# Tuning a minibinder against the FtsQ POTRA domain

The target was the POTRA domain of cell division protein FtsQ from Mycolicibacterium smegmatis.

Target sequence: MSARNVEVSGLAEIPQEEVLTAAAVAPGTPLLQVDTDAVAERVATIRRVATARVQREYPSTLKISIVER

Starting binder: SRRTKRRLARRLVEAMRRHGVPELLKAGDPVAVLEAAMRLAEQVVADAGEEARDVSDPGDLVQIALDQMGLTEAVLEALER

Co-folded model of the target and the binder:
């Protein structure tokens, strides 16, 4: 099953679209094949992000949890 | 580390076999396979404590465990149907 949902939590001032852009998960990528550490590293490049954690929720959801600075 | 994830994935394989998870695939339910495997992976991570400190996503263990059991291709094919 491909990643149909990307859920972002922990946002305050950062727009969700900025996180989704940085995450750069191609639509249709099978969830089993997503490199969640790499996604977290890409999101963490956003200056206002203190930490980012990315987890799969099978069958189709990728969760991105943010702590803002 | 890769070595840590492989070690923990072996424990996940053992748990999956004990709980009959591969049989769910024979019943045609790949989503149930993934859901059960994920629950067990979360338990393996929780039980491992400090050893699993650098495992940010228990789903990595599921990926490796399915590969070790030779089930990955079958699960992906079943999900596409």
């Amino acid at each position: 099953m491909s990643a149909r949902n990307v859920e972002v939590s922990g946002l305050a001032e950062i727009p969700q679209e900025e996180v989704l852009t940085a995450a750069a998960v191609a639509p249709g990528t099978p969830l089993l094949q997503v490199d969640t550490d790499a996604v977290a590293e890409r999101v963490a490049t956003i200056r206002r992000v203190a930490t980012a954690r990315v987890q799969r929720e099978y069958p189709s959801t990728l969760k991105i949890s943010i702590v803002e600075r | 580390s890769r070595r840590t994830k492989r070690r923990l994935a072996r424990r996940l394989v053992e748990a999956m076999r004990r709980h009959g998870v591969p049989e769910l695939l024979k019943a045609g339910d790949p989503v149930a396979v993934l859901e059960a495997a994920m629950r067990l992976a979360e338990q393996v991570v929780a039980d491992a404590g400090e050893e699993a400190r650098d495992v940010s996503d228990p789903g990595d263990l599921v990926q490796i465990a399915l590969d070790q059991m030779g089930l990955t291709e079958a699960v992906l094919e079943a999900l596409e149907r």

All structures and outcomes here came from a prediction model rather than measurement, so real binding may differ.

## Step 1: p.Val62Ile

Val62, in the binder's fourth helix, rested against the target's Tyr58. With isoleucine there, predicted binding was weaker, and the starting design remained the incumbent. The mutant could not be placed confidently on the target, so its contacts were unknown. Possibly the space beside the tyrosine ring was too tight for an extra carbon.

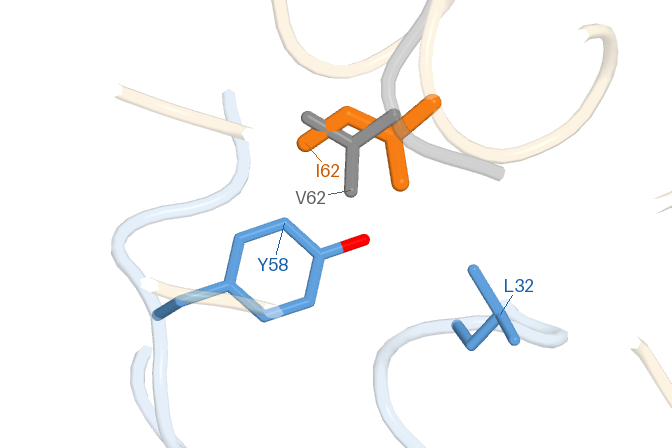
The site of p.Val62Ile, with the old side chain in gray, the new one in orange, and target residues Leu32 and Tyr58 in blue. These views use one predicted model apiece and draw its polar contacts as dashes; only those that persist from model to model count as bonds in the text.

## Step 2: p.Asp57Gln

Asp57, in a binder loop, lay against the target's Thr36 and Gln55, hydrogen bonded to Thr36 and the backbone of Arg56, and formed a salt bridge with Arg56. Glutamine weakened predicted binding and was dropped. No reliable pose emerged, but a longer, neutral side chain would forfeit the salt bridge and probably misalign the hydrogen bonds.

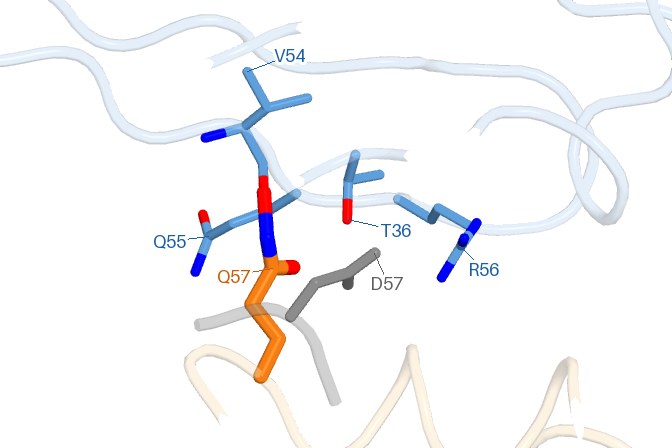
The p.Asp57Gln mutation beside target residues Thr36, Val54, Gln55 and Arg56.

## Step 3: p.Ser56Asn

In the same binder loop, Ser56 hydrogen bonded to the target's Asp37. Predicted binding became stronger with asparagine, making this the new incumbent.

Asn56 kept the bond to Asp37, and its backbone now hydrogen bonded to Arg53 and Gln55 on the target's strand. Meanwhile, binder Gln63 lost its packing against target Leu32 and its hydrogen bond to Arg56. Better anchoring of the loop along the strand probably outweighed those losses.

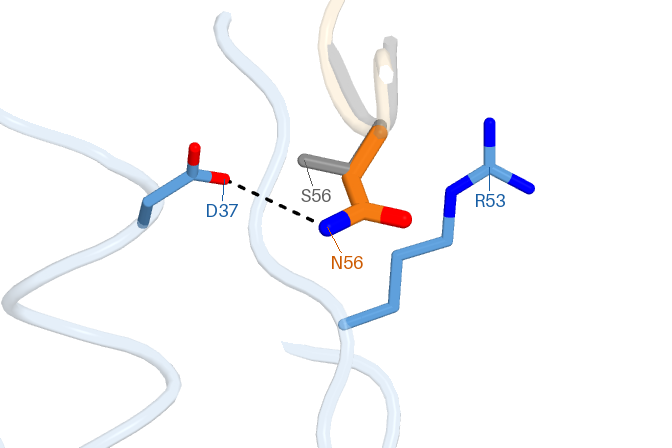
The p.Ser56Asn mutation with the target's Asp37 and Arg53.

## Step 4: p.Met38Phe

Met38, in the binder's third helix, leaned on the target's Tyr58. Phenylalanine gave weaker predicted binding, so methionine stayed. The modelled complex was too uncertain to read contacts from. Aromatic rings can pair well, but a broad, rigid ring may not have fitted where a flexible chain had.

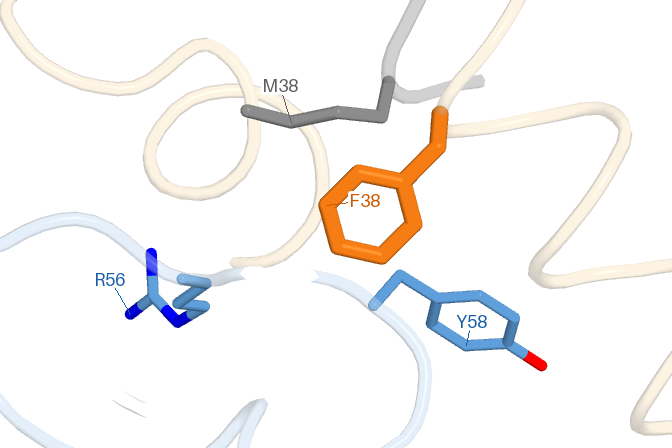
The p.Met38Phe mutation near target residues Arg56 and Tyr58.

## Step 5: p.Gln63Ala

By now Gln63, in the binder's fourth helix, only grazed the target's Leu32, Gln33 and Arg56. Trimming it to alanine strengthened predicted binding, and the mutation was carried forward.

Ala63 made similarly faint contact with target Leu32, Arg56 and Tyr58, so no new interaction explained the gain. One possibility was that a compact residue suited this spot better than a long polar chain with little to bond to.

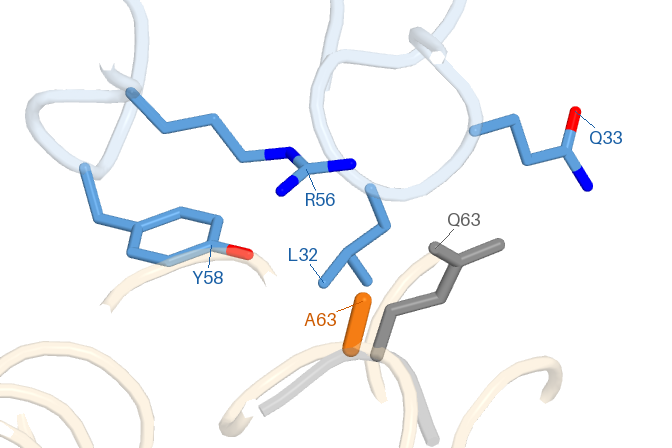
The p.Gln63Ala mutation among the target's Leu32, Gln33, Arg56 and Tyr58.

## Step 6: p.Asp57Glu

This mutation kept the charge of binder Asp57 while lengthening the side chain that engaged target Thr36, Gln55 and Arg56. Predicted binding was far weaker, and the incumbent stood. There was no trustworthy pose to inspect. Since glutamine had also fared poorly, the site probably depended on aspartate's short reach, and a negative charge alone was not enough.

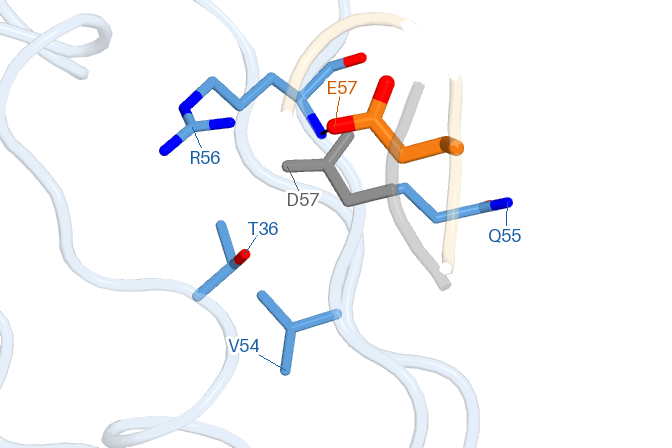
The p.Asp57Glu mutation with target residues Thr36, Val54, Gln55 and Arg56.

## Step 7: p.Leu34Ile

Leu34, in the binder's third helix, was another residue nestled against target Tyr58. Its isomer made predicted binding much weaker and was discarded. The binder had no dependable placement. Isoleucine is about as large and hydrophobic as leucine but branches closer to the backbone, which suggested that shape mattered here.

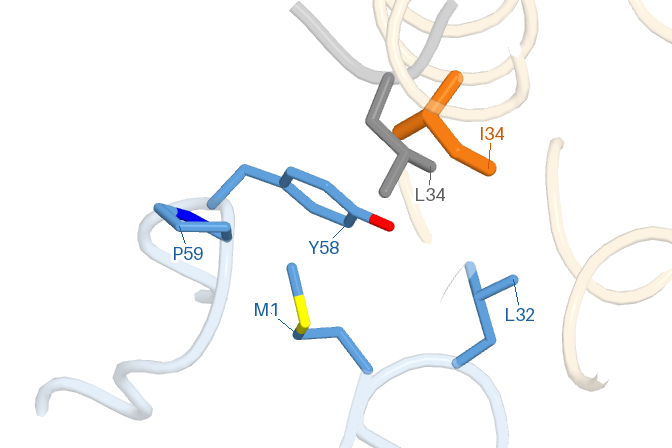
The p.Leu34Ile mutation alongside the target's Met1, Leu32, Tyr58 and Pro59.

## Step 8: p.Ala63Pro

Binder Ala63 lightly brushed the target's Leu32, Arg56 and Tyr58. Proline left predicted binding about the same, and alanine was retained.

Pro63 and binder Leu34 both settled against target Leu32. New hydrogen bonds ran from binder Asn56 to target Arg53 and from binder Asp60 to target Thr36. However, binder Lys5 lost its salt bridge to target Asp37, and binder Asp57 let go of Thr36. The gains and losses apparently cancelled.

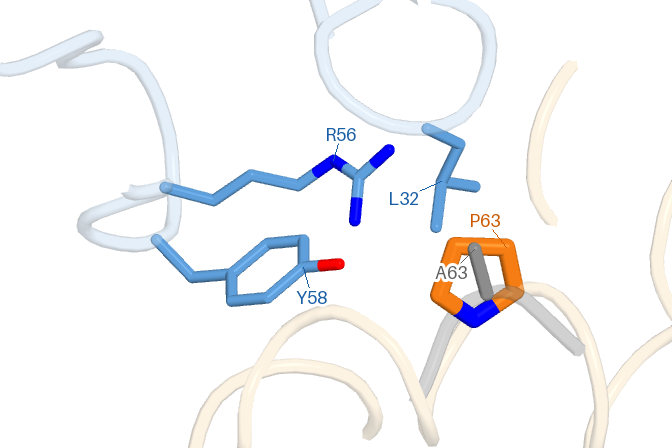
The p.Ala63Pro mutation next to target residues Leu32, Arg56 and Tyr58.

## Step 9: p.Ala63Gly

Glycine removed the methyl group of binder Ala63, which sat at the fringe of target Leu32, Arg56 and Tyr58. The result was weaker predicted binding, so the incumbent held.

Gly63 only skimmed Leu32. Binder Asp60 gained a hydrogen bond to target Thr36, but binder Gly59 lost its backbone bond to Arg56, and binder Leu79 came away from target Met1. Glycine may have loosened the local backbone, which both alanine and proline restrict more.

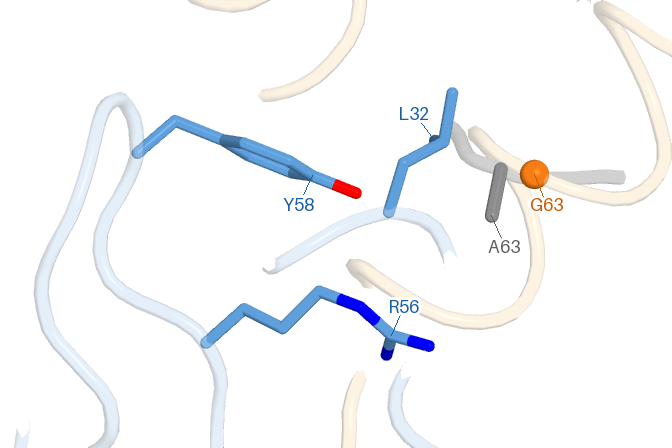
The p.Ala63Gly mutation with the target's Leu32, Arg56 and Tyr58.

## Step 10: p.Asp67Glu

Asp67, in the binder's fourth helix, had no consistent contact with the target. Predicted binding was slightly stronger with glutamate, which joined the incumbent. Glu67 made no lasting contact either, so the interface did not explain the change. Glutamate generally suits helices better than aspartate and may have steadied this one.

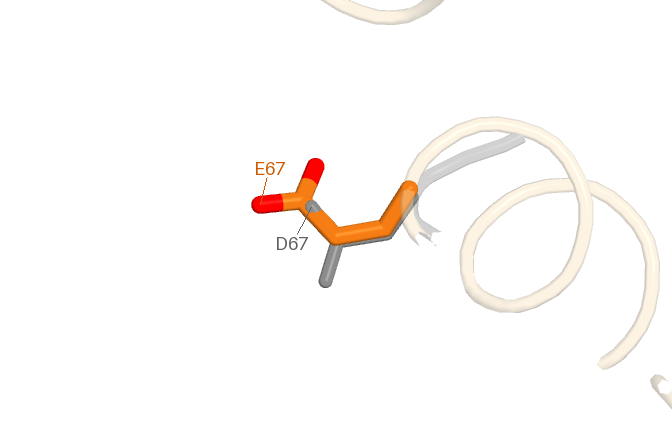
The p.Asp67Glu mutation, with no target residue close enough to be drawn.

## Step 11: p.Met38Gln

Binder Met38, lying against target Tyr58, was exchanged for a polar residue of similar length. Predicted binding was essentially unchanged, and the mutation was not kept.

Gln38 still rested on Tyr58. Binder Glu35 gained packing against target Pro59, as did binder Leu76 against target Gln33, while binder Leu79 traded its packing on target Met1 for a hydrogen bond between their backbones. Taken with phenylalanine, this suggested that a slim, flexible chain mattered more at position 38 than hydrophobicity.

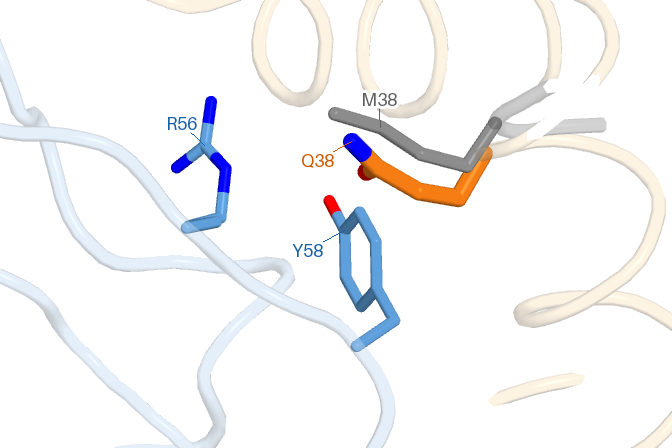
The p.Met38Gln mutation beside target residues Arg56 and Tyr58.

## Step 12: p.Ala46Arg

Ala46, in the binder's third helix, did not steadily touch the target. Arginine made no appreciable difference to predicted binding, so alanine stayed.

Arg46 found no stable partner on the target, the likely reason it mattered so little. Elsewhere, binder Leu34 and Val75 closed onto target Leu32, and binder Asn56 swapped its backbone bond to target Arg53 for packing against that residue.

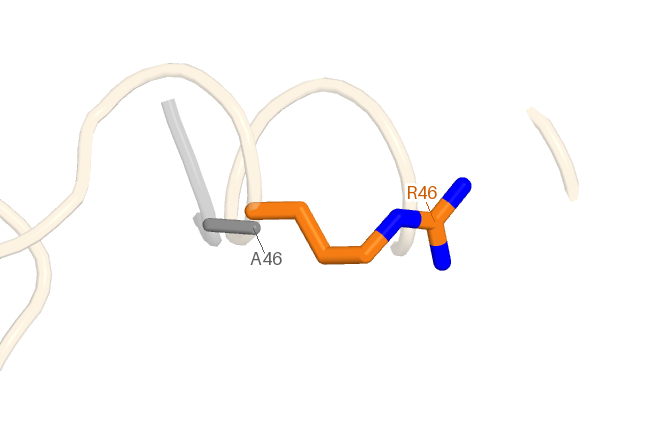
The p.Ala46Arg mutation, with no target residue near enough to show.

## Step 13: p.Glu35Ile

Glu35, next to Leu34 in the binder's third helix, had no persistent target contact in the incumbent. Isoleucine produced stronger predicted binding and was adopted. Ile35 had no such contact either, leaving the gain unexplained by the interface. It might have helped position the helix that presented Leu34 and Met38 to target Tyr58.

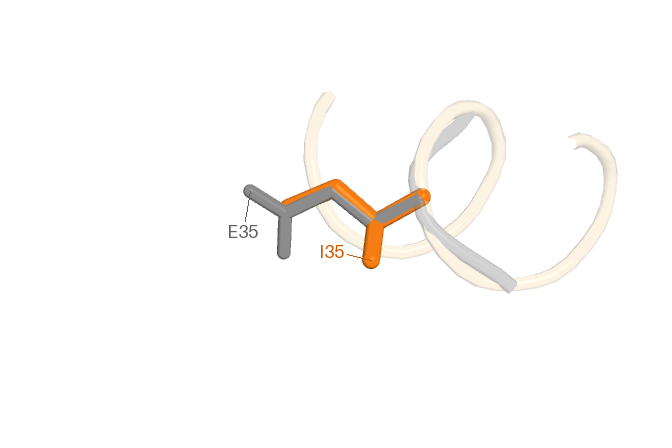
The p.Glu35Ile mutation, with no target residue within drawing range.

## Step 14: p.Leu66Phe

Leu66, in the binder's fourth helix, made hydrophobic contact with the target's Leu32. Predicted binding came out far weaker with phenylalanine, and leucine was kept.

Phe66 still met Leu32, and binder Leu34 reached target Met1. Binder Asn56 replaced its backbone bond to target Arg53 with packing and a different hydrogen bond, while binder Asp57 lost its hold on target Thr36. The larger ring may have shifted the binder enough to disturb the loop.

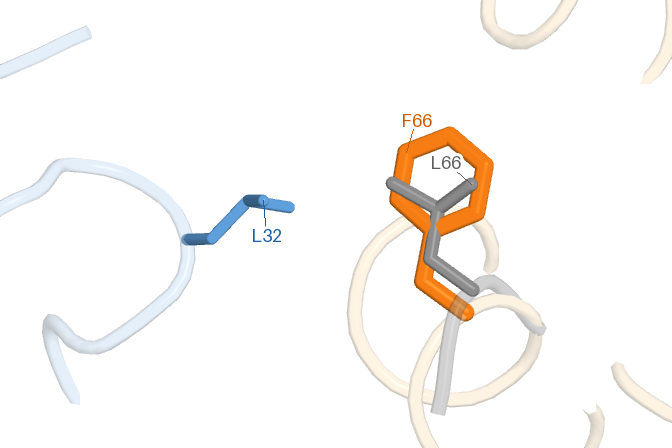
The p.Leu66Phe mutation and the target's Leu32.

## Step 15: p.Asp60Tyr

Asp60, in the binder's fourth helix, formed a salt bridge with target Arg56 but also sat near the like charge of target Asp37. Tyrosine greatly weakened predicted binding and was rejected.

Tyr60 hardly reached Arg56, and the backbone bond from binder Gly59 to that arginine also disappeared. The salt bridge seemed to be worth more than relief from the repulsion, although the ring's bulk could have contributed.

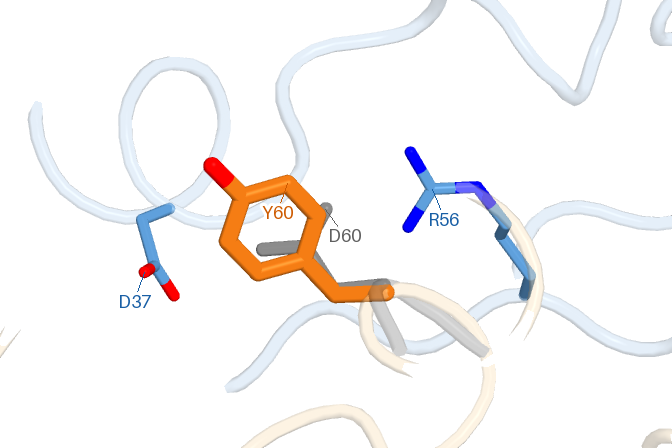
The p.Asp60Tyr mutation with target residues Asp37 and Arg56.

## Step 16: p.Leu34Ala

Here the binder's Leu34, which pressed against target Tyr58, was cut back to a methyl group. Much weaker predicted binding followed, leaving the incumbent in place. No convincing bound arrangement was found. Together with isoleucine, alanine suggested that this position needed both the volume and the shape of leucine.

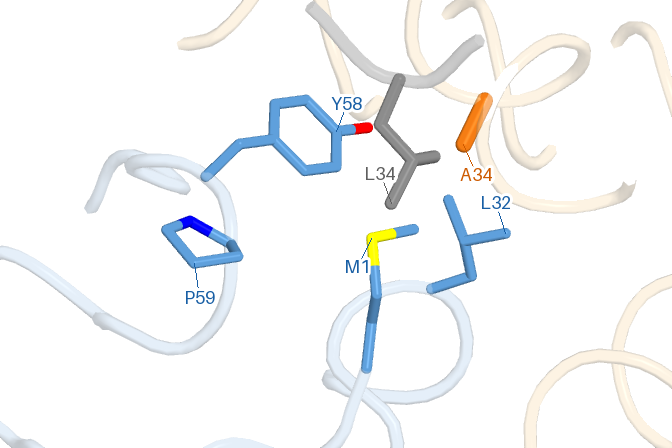
The p.Leu34Ala mutation near the target's Met1, Leu32, Tyr58 and Pro59.

## Step 17: p.Gly59Trp

Gly59, in the binder's fourth helix, hydrogen bonded through its backbone to target Arg56 and Tyr58. With tryptophan, predicted binding was far weaker, so glycine remained. The mutant's placement was too uncertain to assign contacts. Having no side chain probably let glycine approach the target closely, leaving no room for an indole ring.

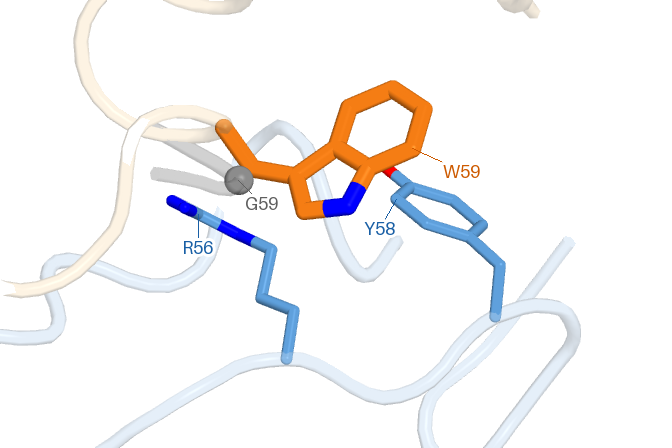
The p.Gly59Trp mutation beside target residues Arg56 and Tyr58.

## Step 18: p.Leu79Trp

Leu79, in the binder's fifth helix, lay against the target's Met1. The swap weakened predicted binding and was not carried forward.

Trp79 kept that contact. Binder Leu34 gained packing against target Met1 and Leu32, and binder Val75 against Leu32, but binder Val31 separated from target Pro59. The bulky ring may have tilted the binder into a poorer fit despite the added packing.

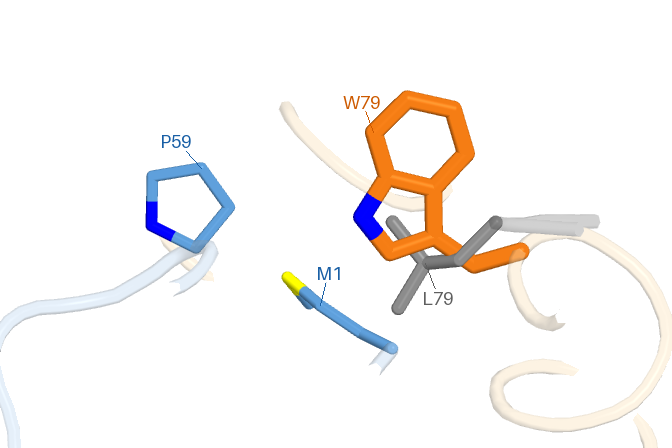
The p.Leu79Trp mutation with the target's Met1 and Pro59.

## Step 19: p.Asn56Phe

In the incumbent, the backbone of binder Asn56 hydrogen bonded to target Arg53 and Gln55. Phenylalanine left predicted binding much weaker, and asparagine stayed.

Phe56 kept the bond to Gln55 but lay against Arg53 instead of bonding to it. Binder Asp57 lost its packing on target Thr36, while binder Leu34 gained some on target Leu32. A large nonpolar ring probably distorted a loop that asparagine had seated better than serine.

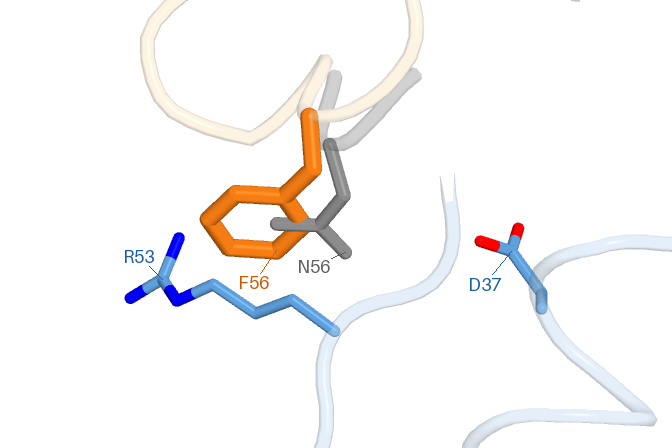
The p.Asn56Phe mutation next to target residues Asp37 and Arg53.

## The final design

The best design was the incumbent from step 13, carrying p.Glu35Ile + p.Ser56Asn + p.Gln63Ala + p.Asp67Glu. Its predicted binding was far stronger than that of the starting binder, and its interface was modelled with moderate confidence.

Final binder: SRRTKRRLARRLVEAMRRHGVPELLKAGDPVAVLIAAMRLAEQVVADAGEEARDVNDPGDLVAIALEQMGLTEAVLEALER

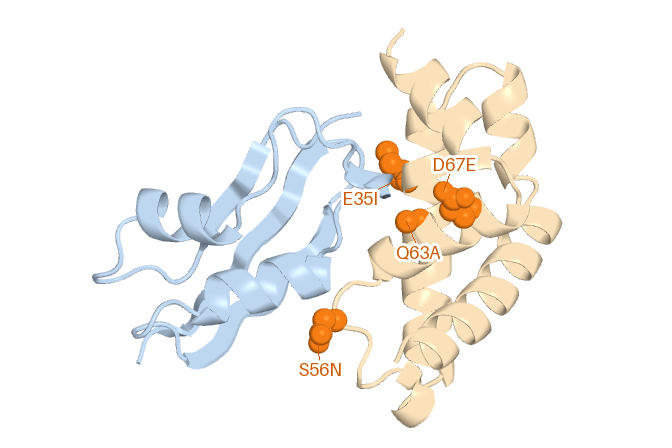
The whole final complex, with the target in pale blue, the binder in pale orange, and side chains that differ from the start as orange spheres.

## What this target wanted from a binder

The predictions favored a closely fitted polar anchor around the target's Arg56. On the binder, that meant asparagine at 56 along the target strand, a short aspartate at 57 reaching target Thr36 and Arg56, glycine at 59 for backbone bonding, and aspartate at 60 for a salt bridge.

They also favored nonaromatic side chains around target Tyr58: leucine at binder position 34, valine at 62, and flexible methionine or glutamine at 38. Binder leucines at 66 and 79 suited target Leu32 and Met1, respectively. Binder Lys5, Val31 and Leu76 also made contacts but were never varied. At the margins and beyond, the preferences were alanine or proline at 63, isoleucine at 35 and, slightly, glutamate at 67.

The changes to avoid, by these predictions, were lengthening binder Asp57, reshaping or shrinking Leu34, enlarging Val62, and putting glycine at 63. Aromatic replacements at the interface weakened predicted binding wherever they were tried.